Nanobody swaps against a bacterial DUF4258 domain-containing protein

Target, a bacterial DUF4258 domain-containing protein: MADIIFTQHALQRMSQRGFHRTDVFLALAIGKKIYAEGTLFVFLGKRCLTGFGNLAERLEGLTLVMEPKTNTLLTVYRNRRRPENIRHKERRFRRFTMKYKLLN

Starting nanobody, numbered sequentially along the chain: QVQLQESGGGSVQPGGSLTLSCAASGYTSGLTFTGWFRQAPGKENEGVAAILIQIGSITYADSVKGRFTISRDNAKDTVYLRMNSLKPEDTAIYYCASVKGRFGFPENEFYWGQGTQVTVSS

Predicted complex (target, then binder):
């Protein structure tokens, strides 16, 4: 079992940007993972959030910067315009598609 | 297709305890995330506690840490939220949520329950 470690810096950024610890867990569960030079980026884009209703509006663009060997969240930011920039350093070229049922 | 049913809500005095249950039924294999959210009148939906099911990691909102405990019965598709030392500010409708993934990323399905009311007042 691996704990997810939140740095003080990550917690500050989350507070400033209105992201919660549970949002990070959701991103880890369904976000697109991009590995670049020992760093894991997890991106929560519109496609991942189809069918999430109001939650999608709050979460769109959430990007986690992780140290994967220690399961440590280093920082978060919101990226609504250039998700391909994350992939530029990592040869990652497929968008995954998610299908959701809207329950509400 | 997954149905979520919350139970265990009610009214309690400050300092009291309640345990919420969230039973999942239907085609429940492949759940990857489960958690509790709450919404009080005039406030944003707040994530309270969550489990990443495959690795078993747990997180809590700072406002409930040390007072609330999330757990999942591995043999059953049921998630619990044990709430101790309840305060008036915990008054809200509590919703269970789960995500079902399919091999890799192409499809994820998000499910909500209908909610259960928790009221903490003297």
């Amino acid at each position: 079992m691996a704990d997810i470690i939140f740095t003080q810096h990550a917690l500050q950024r989350m507070s400033q940007r209105g992201f919660h610890r549970t949002d990070v867990f959701l991103a880890l569960a369904i976000g697109k993972k991009i590995y670049a030079e020992g760093t894991l980026f997890v991106f929560l884009g519109k496609r991942c959030l189809t069918g999430f209703g109001n939650l999608a509006e709050r979460l769109e663009g959430l990007t986690l910067v992780m140290e994967p060997k220690t399961n440590t969240l280093l920082t978060v930011y919101r990226n609504r315009r250039r998700p391909e920039n994350i992939r530029h350093k990592e040869r990652r070229f497929r968008r995954f598609t998610m299908k959701y049922k809207l329950l509400n | 297709q997954v149905q979520l049913q919350e139970s265990g809500g009610g009214s309690v005095q400050p300092g009291g305890s309640l345990t919420l249950s969230c039973a999942a039924s239907g085609y429940t294999s492949g759940l990857t995330f489960t958690g509790w959210f709450r919404q009080a009148p005039g406030k944003e939906n707040e994530g309270v506690a969550a489990i990443l099911i495959q690795i078993g990691s747990i997180t809590y909102a700072d406002s409930v840490k040390g007072r609330f405990t999330i757990s999942r019965d591995n043999a059953k598709d049921t998630v619990y939220l044990r709430m101790n030392s309840l305060k008036p500010e915990d008054t809200a409708i509590y919703y269970c949520a789960s995500v079902k993934g399919r091999f890799g990323f192409p499809e994820n399905e998000f499910y909500w329950g209908q909610g259960t009311q928790v009221t903490v007042s003297s």

All structures and outcomes here come from computed predictions of the interface, not from measurements.

1. The first mutant carries Ser57→Lys in the nanobody's CDR2. Ser57 hydrogen-bonds to the backbone of target Ala2 and rests against target Phe25. The predicted effect is strongly negative, and the starting design remains the running best. No reliable binding pose emerges, perhaps because a long, charged lysine cannot reproduce serine's close approach to the target backbone.

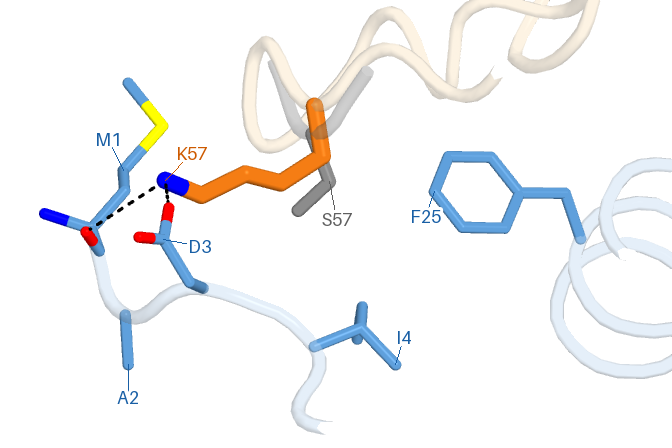
Ser57→Lys, with the old side chain in gray, the new one in orange and target residues, including Ala2 and Phe25, in blue. Each close-up shows one of several predicted models, with close polar atoms joined by dashes; only those that persist from model to model count as bonds in the text.

2. This mutant combines Glu107→Ile and Phe110→Asp in CDR3. Glu107 has no consistent partner, while Phe110 lies against target Phe52. Predicted affinity decreases sharply, and both swaps are dropped. The nanobody cannot be placed with confidence. Putting a carboxylate beside an aromatic ring is a plausible cause, though the two swaps are not tested separately.

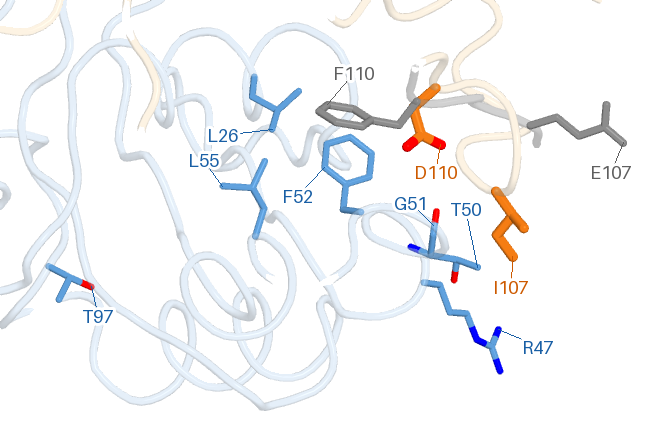
Glu107→Ile and Phe110→Asp, with target Arg47, Thr50, Phe52 and Leu55.

3. Leu52→Trp changes a CDR2 residue that sits among target Phe25, Leu28 and Ala29. The mutant is expected to be a much weaker binder, so leucine stays. Its position on the target is uncertain, and the indole may be too bulky to fit against this stretch of helix.

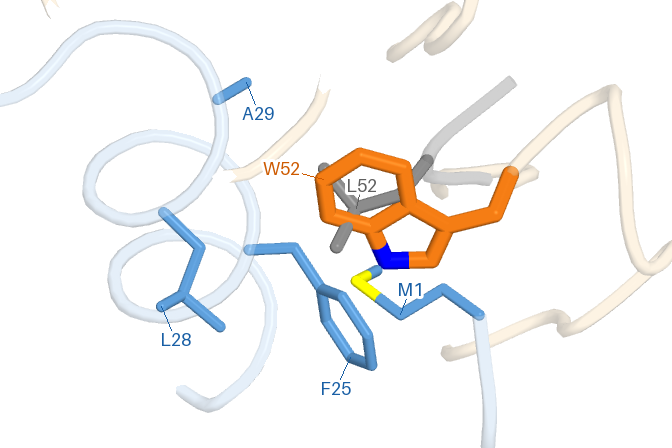
Leu52→Trp beside target Phe25, Leu28 and Ala29.

4. Ala50→Ile replaces a CDR2 methyl group that touches target Thr22 and Phe25. The swap is predicted to destabilize the complex greatly and is not kept. Isoleucine reaches the same partners, but the nanobody shifts. Its Phe33 leaves target Phe25, and its Asp62 loses a salt bridge to target Arg21. New contacts, including a salt bridge from binder Glu44 to target Arg58, do not compensate. The extra bulk probably displaces a closely fitted surface.

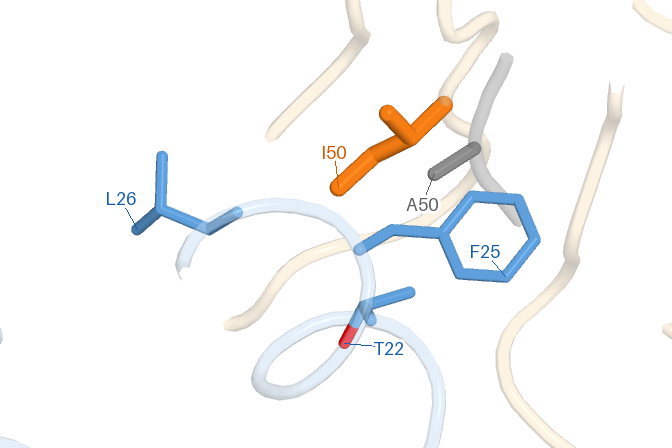
Ala50→Ile beside target Thr22, Phe25 and Leu26.

5. Ile58→Thr alters a CDR2 residue that only grazes target Phe25. Predicted affinity increases, and this mutant becomes the running best. Threonine is just as peripheral, but the pose adjusts: binder Phe33 gains target Ala29, and binder Val99 and Phe110 reach target Ile30. The benefit seems indirect, arising from better hydrophobic packing elsewhere.

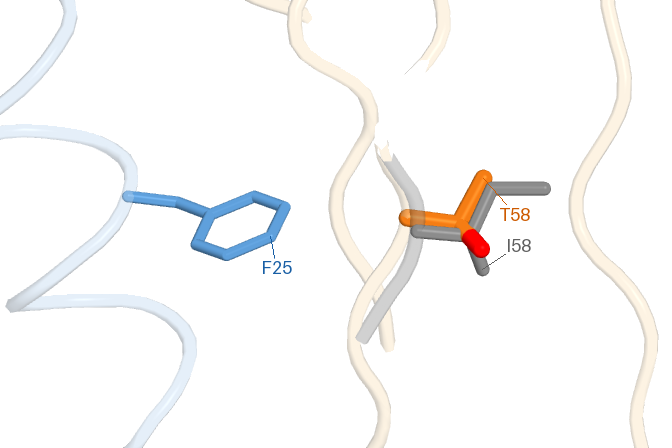
Ile58→Thr with target Phe25.

6. Leu52→Tyr replaces the CDR2 leucine that meets target Phe25, Leu28 and Ala29. A large decrease in predicted affinity follows, and the swap is discarded. As with tryptophan, no dependable pose is found, which suggests that this site suits a compact aliphatic group better than a large, rigid ring.

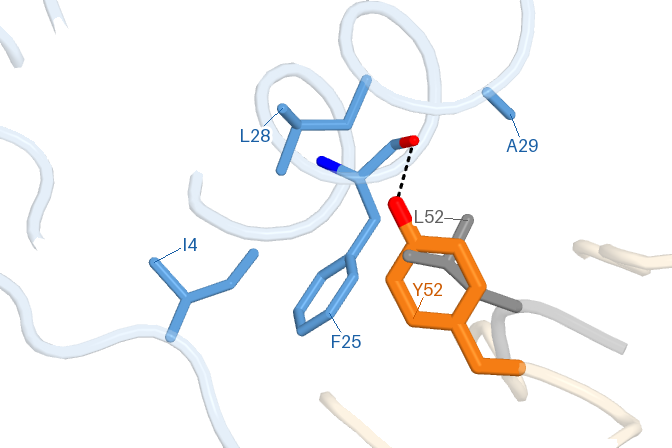
Leu52→Tyr with target Ile4, Phe25, Leu28 and Ala29.

7. Phe110→Leu changes a CDR3 residue that now contacts target Ile30, Leu49, Thr50, Gly51 and Phe52. The predicted effect is positive, and Leu110 joins Thr58 in the running best. Of those partners, leucine keeps only Phe52. Binder Val99 gains target Leu26 and Phe52, and binder Asn108 also reaches Phe52, while binder Phe33 and Trp112 give up some packing. A smaller hydrophobic side chain may let its CDR3 neighbors settle around the target ring.

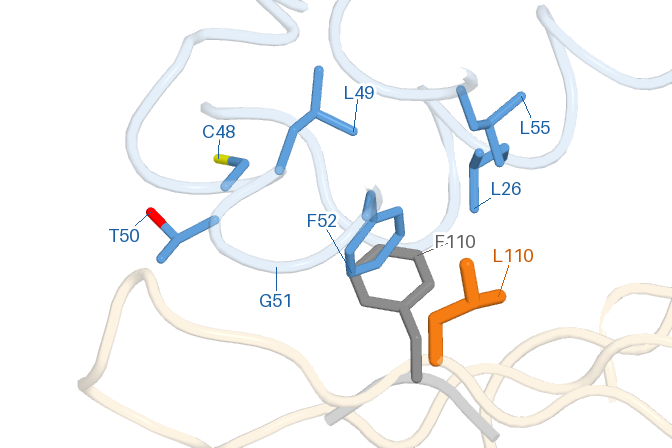
Phe110→Leu with target Leu26, Cys48 through Phe52, and Leu55.

8. Leu110→Gly acts on the same CDR3 position, where leucine leans on target Phe52. This is expected to give a far weaker binder, so Leu110 is retained. Glycine scarcely reaches Phe52, and binder Asn108 loses both that ring and its hydrogen bond to the backbone of target Cys48. Binder Phe37 and Trp112 pick up target Leu55 without offsetting the loss. Position 110 apparently needs some hydrophobic bulk to support the loop.

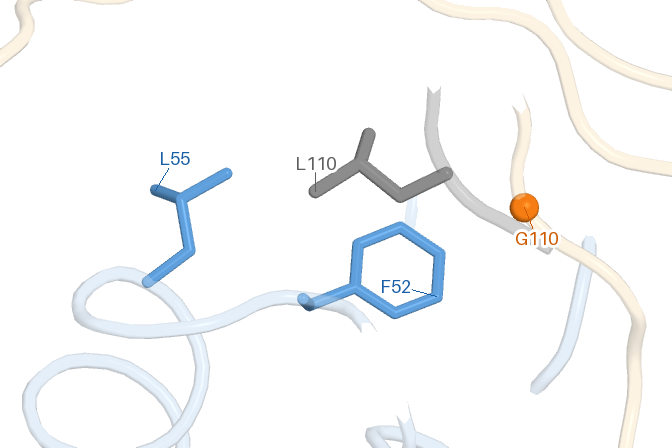
Leu110→Gly with target Phe52 and Leu55.

9. Val99→Ile lengthens a CDR3 side chain that touches target Leu26 and Phe52. Predicted affinity is essentially unchanged, and the running best keeps valine. Isoleucine has the same partners, and binder Phe33 regains target Ala29. Either branched hydrophobic residue seems to serve here.

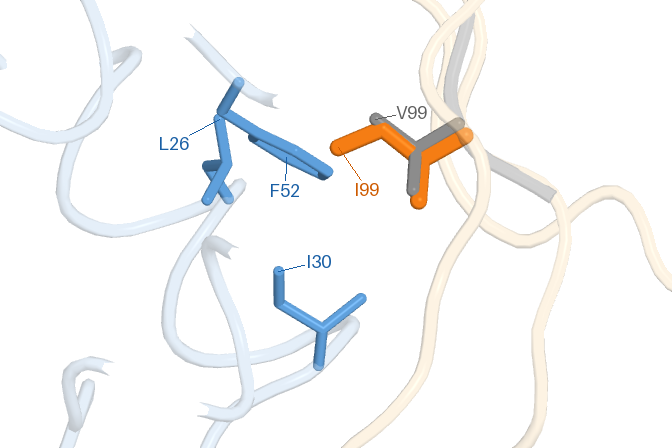
Val99→Ile among target Leu26, Ile30 and Phe52.

10. Ala50→Arg changes the CDR2 alanine facing target Thr22 and Phe25. The predicted effect is strongly negative, and alanine stays. The mutant has no well-defined pose. Together with the isoleucine result, this points to a shortage of space, with the burial of a charge as a possible added cost.

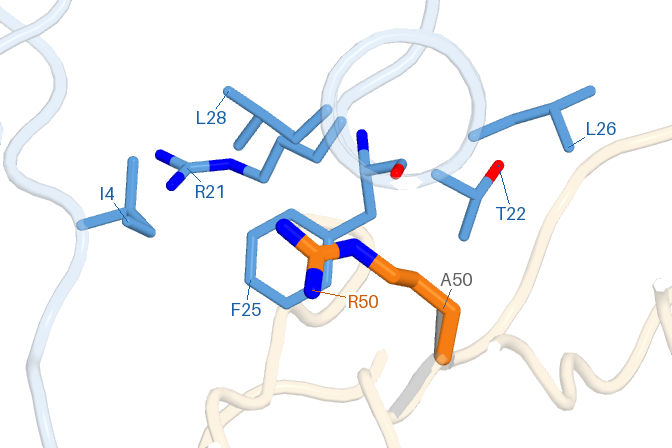
Ala50→Arg laid onto the earlier design's pose, with target Arg21, Thr22, Phe25 and Leu26.

11. Phe105→Leu and Glu107→Asn come together in CDR3. Phe105 has no lasting target contact, and Glu107 only brushes target Arg47. The predicted effect is neutral, and neither swap is carried forward. Leu105 lightly touches target Ile30 and Cys48, while Asn107 has no regular partner. Binder Phe103 gains target Ala29 and Lys33, and binder Gly104 forms a backbone-to-backbone hydrogen bond with target Ile30. The contacts do not explain why these additions bring no gain.

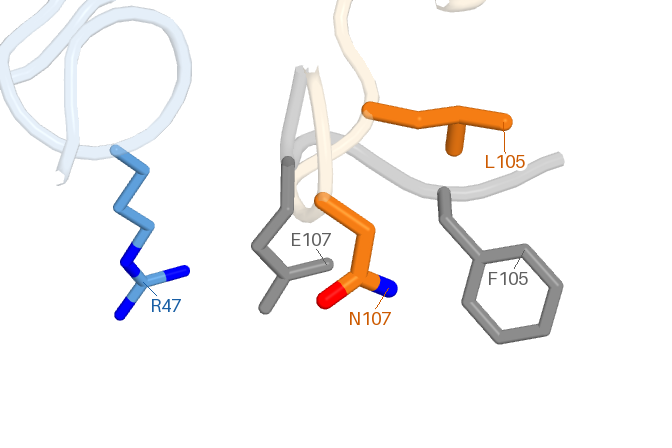
Phe105→Leu and Glu107→Asn with target Arg47.

12. This mutant pairs Thr32→Val in CDR1 with Pro106→Gly in CDR3. Thr32 skims target Ala29 and Ile30, and Pro106 rests on target Arg47. The pair is predicted to stabilize the complex, and both swaps enter the running best. Val32 sits against Ala29, whereas Gly106 makes no persistent contact. Trading a hydroxyl for a methyl may suit this nonpolar patch, and glycine may relax the loop, but neither swap can be credited alone.

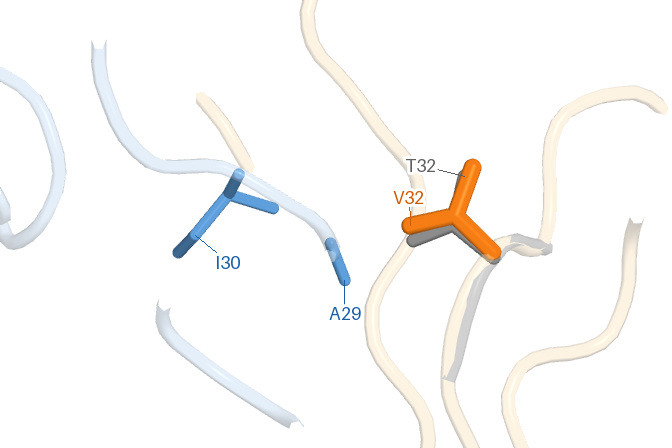
Thr32→Val beside target Ala29 and Ile30.

13. Val32→Pro replaces the CDR1 valine lying against target Ala29. Predicted affinity decreases steeply, so valine remains. Proline still meets Ala29, while binder Val99 gains target Ile30 and binder Glu107 loses target Thr50. These modest changes hardly account for the outcome. Proline's constrained backbone and missing amide hydrogen may disturb CDR1.

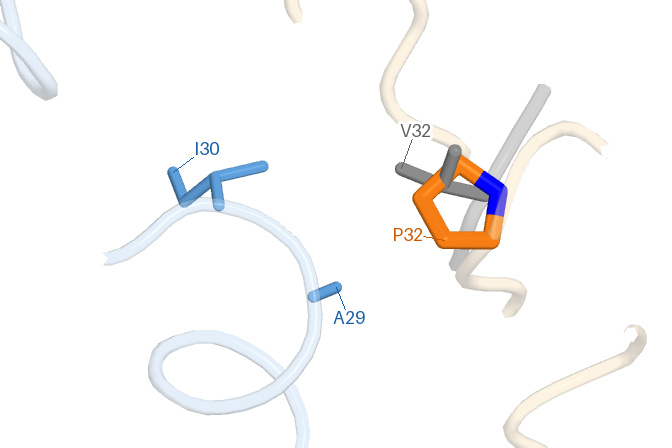
Val32→Pro beside target Ala29 and Ile30.

14. Gly56→Lys adds a side chain at a CDR2 position in glancing contact with target Met1. The mutant is expected to bind about as well as the running best and is not adopted. Lysine finds no stable partner and probably points into solvent.

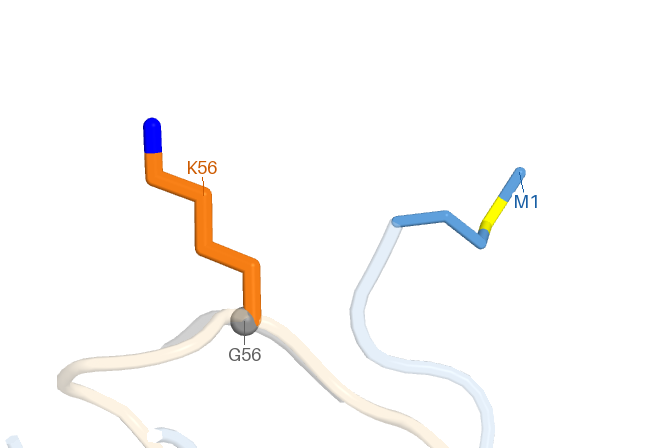
Gly56→Lys with target Met1.

15. Glu107→Asp and Asn108→Gln change adjacent CDR3 residues. Glu107 touches target Thr50, while Asn108 contacts target Ile30 and Phe52 and hydrogen-bonds to the backbone of target Cys48. The predicted effect is negative, and the running best stands. Asp107 has no steady contact, and Gln108 only skims the patch, without the hydrogen bond. Both swaps preserve the functional group, so side-chain length probably matters, although their shares of the loss are unknown.

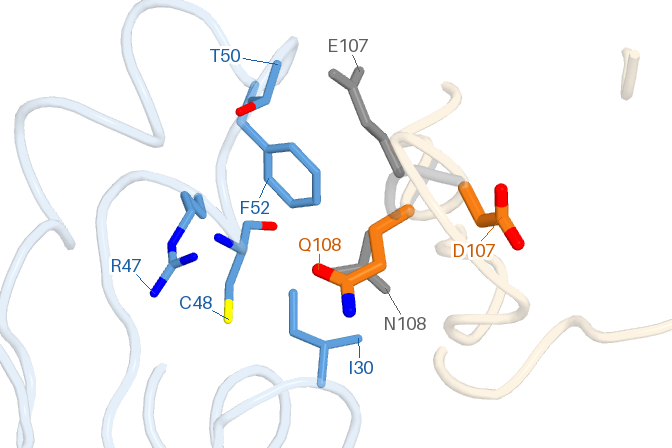
Glu107→Asp and Asn108→Gln with target Ile30, Cys48, Thr50 and Phe52.

16. Ala50→Ile is combined with Ile55→Phe in CDR2. Ala50 meets target Thr22 and Phe25, and Ile55 just reaches target Met1 and Ala2. The swaps are predicted to destabilize the complex severely, and both are dropped. No trustworthy pose results. Ala50→Ile was already costly alone, making it the likelier cause, and the effect of Phe55 remains unresolved.

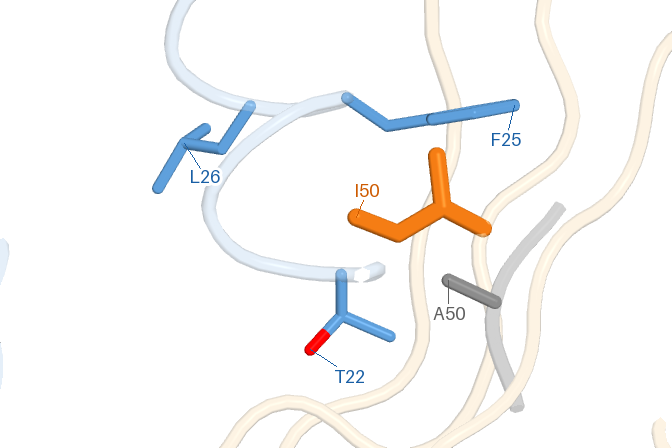
Ala50→Ile with target Thr22, Phe25 and Leu26.

17. Gly56→Ser changes the CDR2 glycine at the edge of target Met1. Predicted affinity holds about level, and glycine is kept. Like lysine, serine forms no consistent contact, suggesting that this position contributes little to the interface.

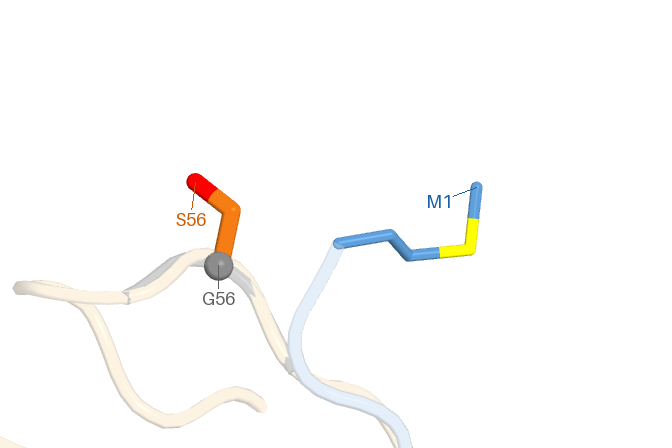
Gly56→Ser with target Met1.

18. Thr58→Arg in CDR2 accompanies Glu109→Asn in CDR3. The old residues make only marginal contact, with target Phe25 and Phe52 respectively. There is no appreciable predicted effect, so neither swap is kept. Arg58 lies against target Met1, and Asn109 stays at the fringe of Phe52. Both positions may be exposed enough to accept other polar residues, though opposing effects could also cancel.

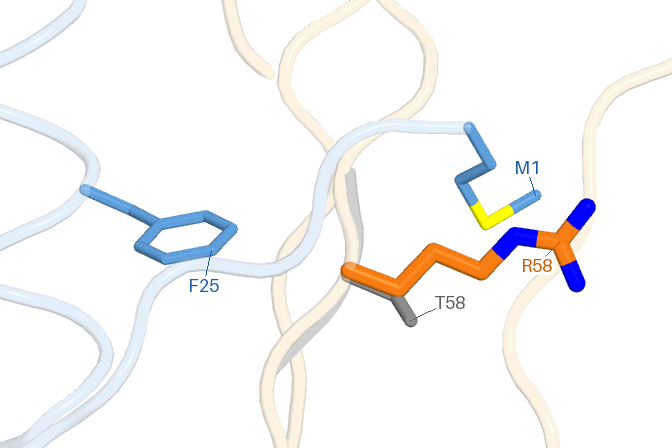
Thr58→Arg with target Met1 and Phe25.

The best design overall is mutant 12, which carries Thr32→Val, Ile58→Thr, Pro106→Gly and Phe110→Leu. Its interface is modelled with confidence, and it is expected to be a much stronger binder than the starting nanobody.

Final sequence: QVQLQESGGGSVQPGGSLTLSCAASGYTSGLVFTGWFRQAPGKENEGVAAILIQIGSTTYADSVKGRFTISRDNAKDTVYLRMNSLKPEDTAIYYCASVKGRFGFGENELYWGQGTQVTVSS

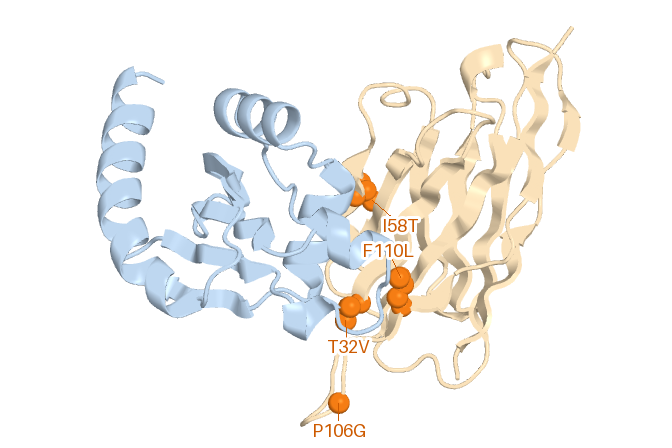
The whole final complex, with the target in pale blue, the nanobody in pale orange and the side chains that differ from the start as orange spheres.

The predictions favor a binder that covers the target's helical face from Thr22 to Ile30, along with nearby Phe52, using closely fitted, mostly nonpolar side chains. On the nanobody, this means a small Ala50 and an aliphatic Leu52 around target Phe25, with Phe33 and Val32 extending the patch. Target Phe52 is best served by leucine at binder position 110 and valine or isoleucine at 99. Thr58 is favored over isoleucine, apparently through its influence on the pose.

Around this core, the favored design keeps short polar residues that reach the target backbone: binder Ser57 to Ala2, and binder Asn108 to Cys48. It also retains the salt bridge from binder Asp62 to target Arg21, although Asp62, like Phe33, is never swapped. Binder position 56 tolerates change. The predictions argue against bulk at binder position 50, large aromatics at 52, lysine at 57, proline at 32, loss of the hydrophobic side chain at 110, and shortening 107 while lengthening 108.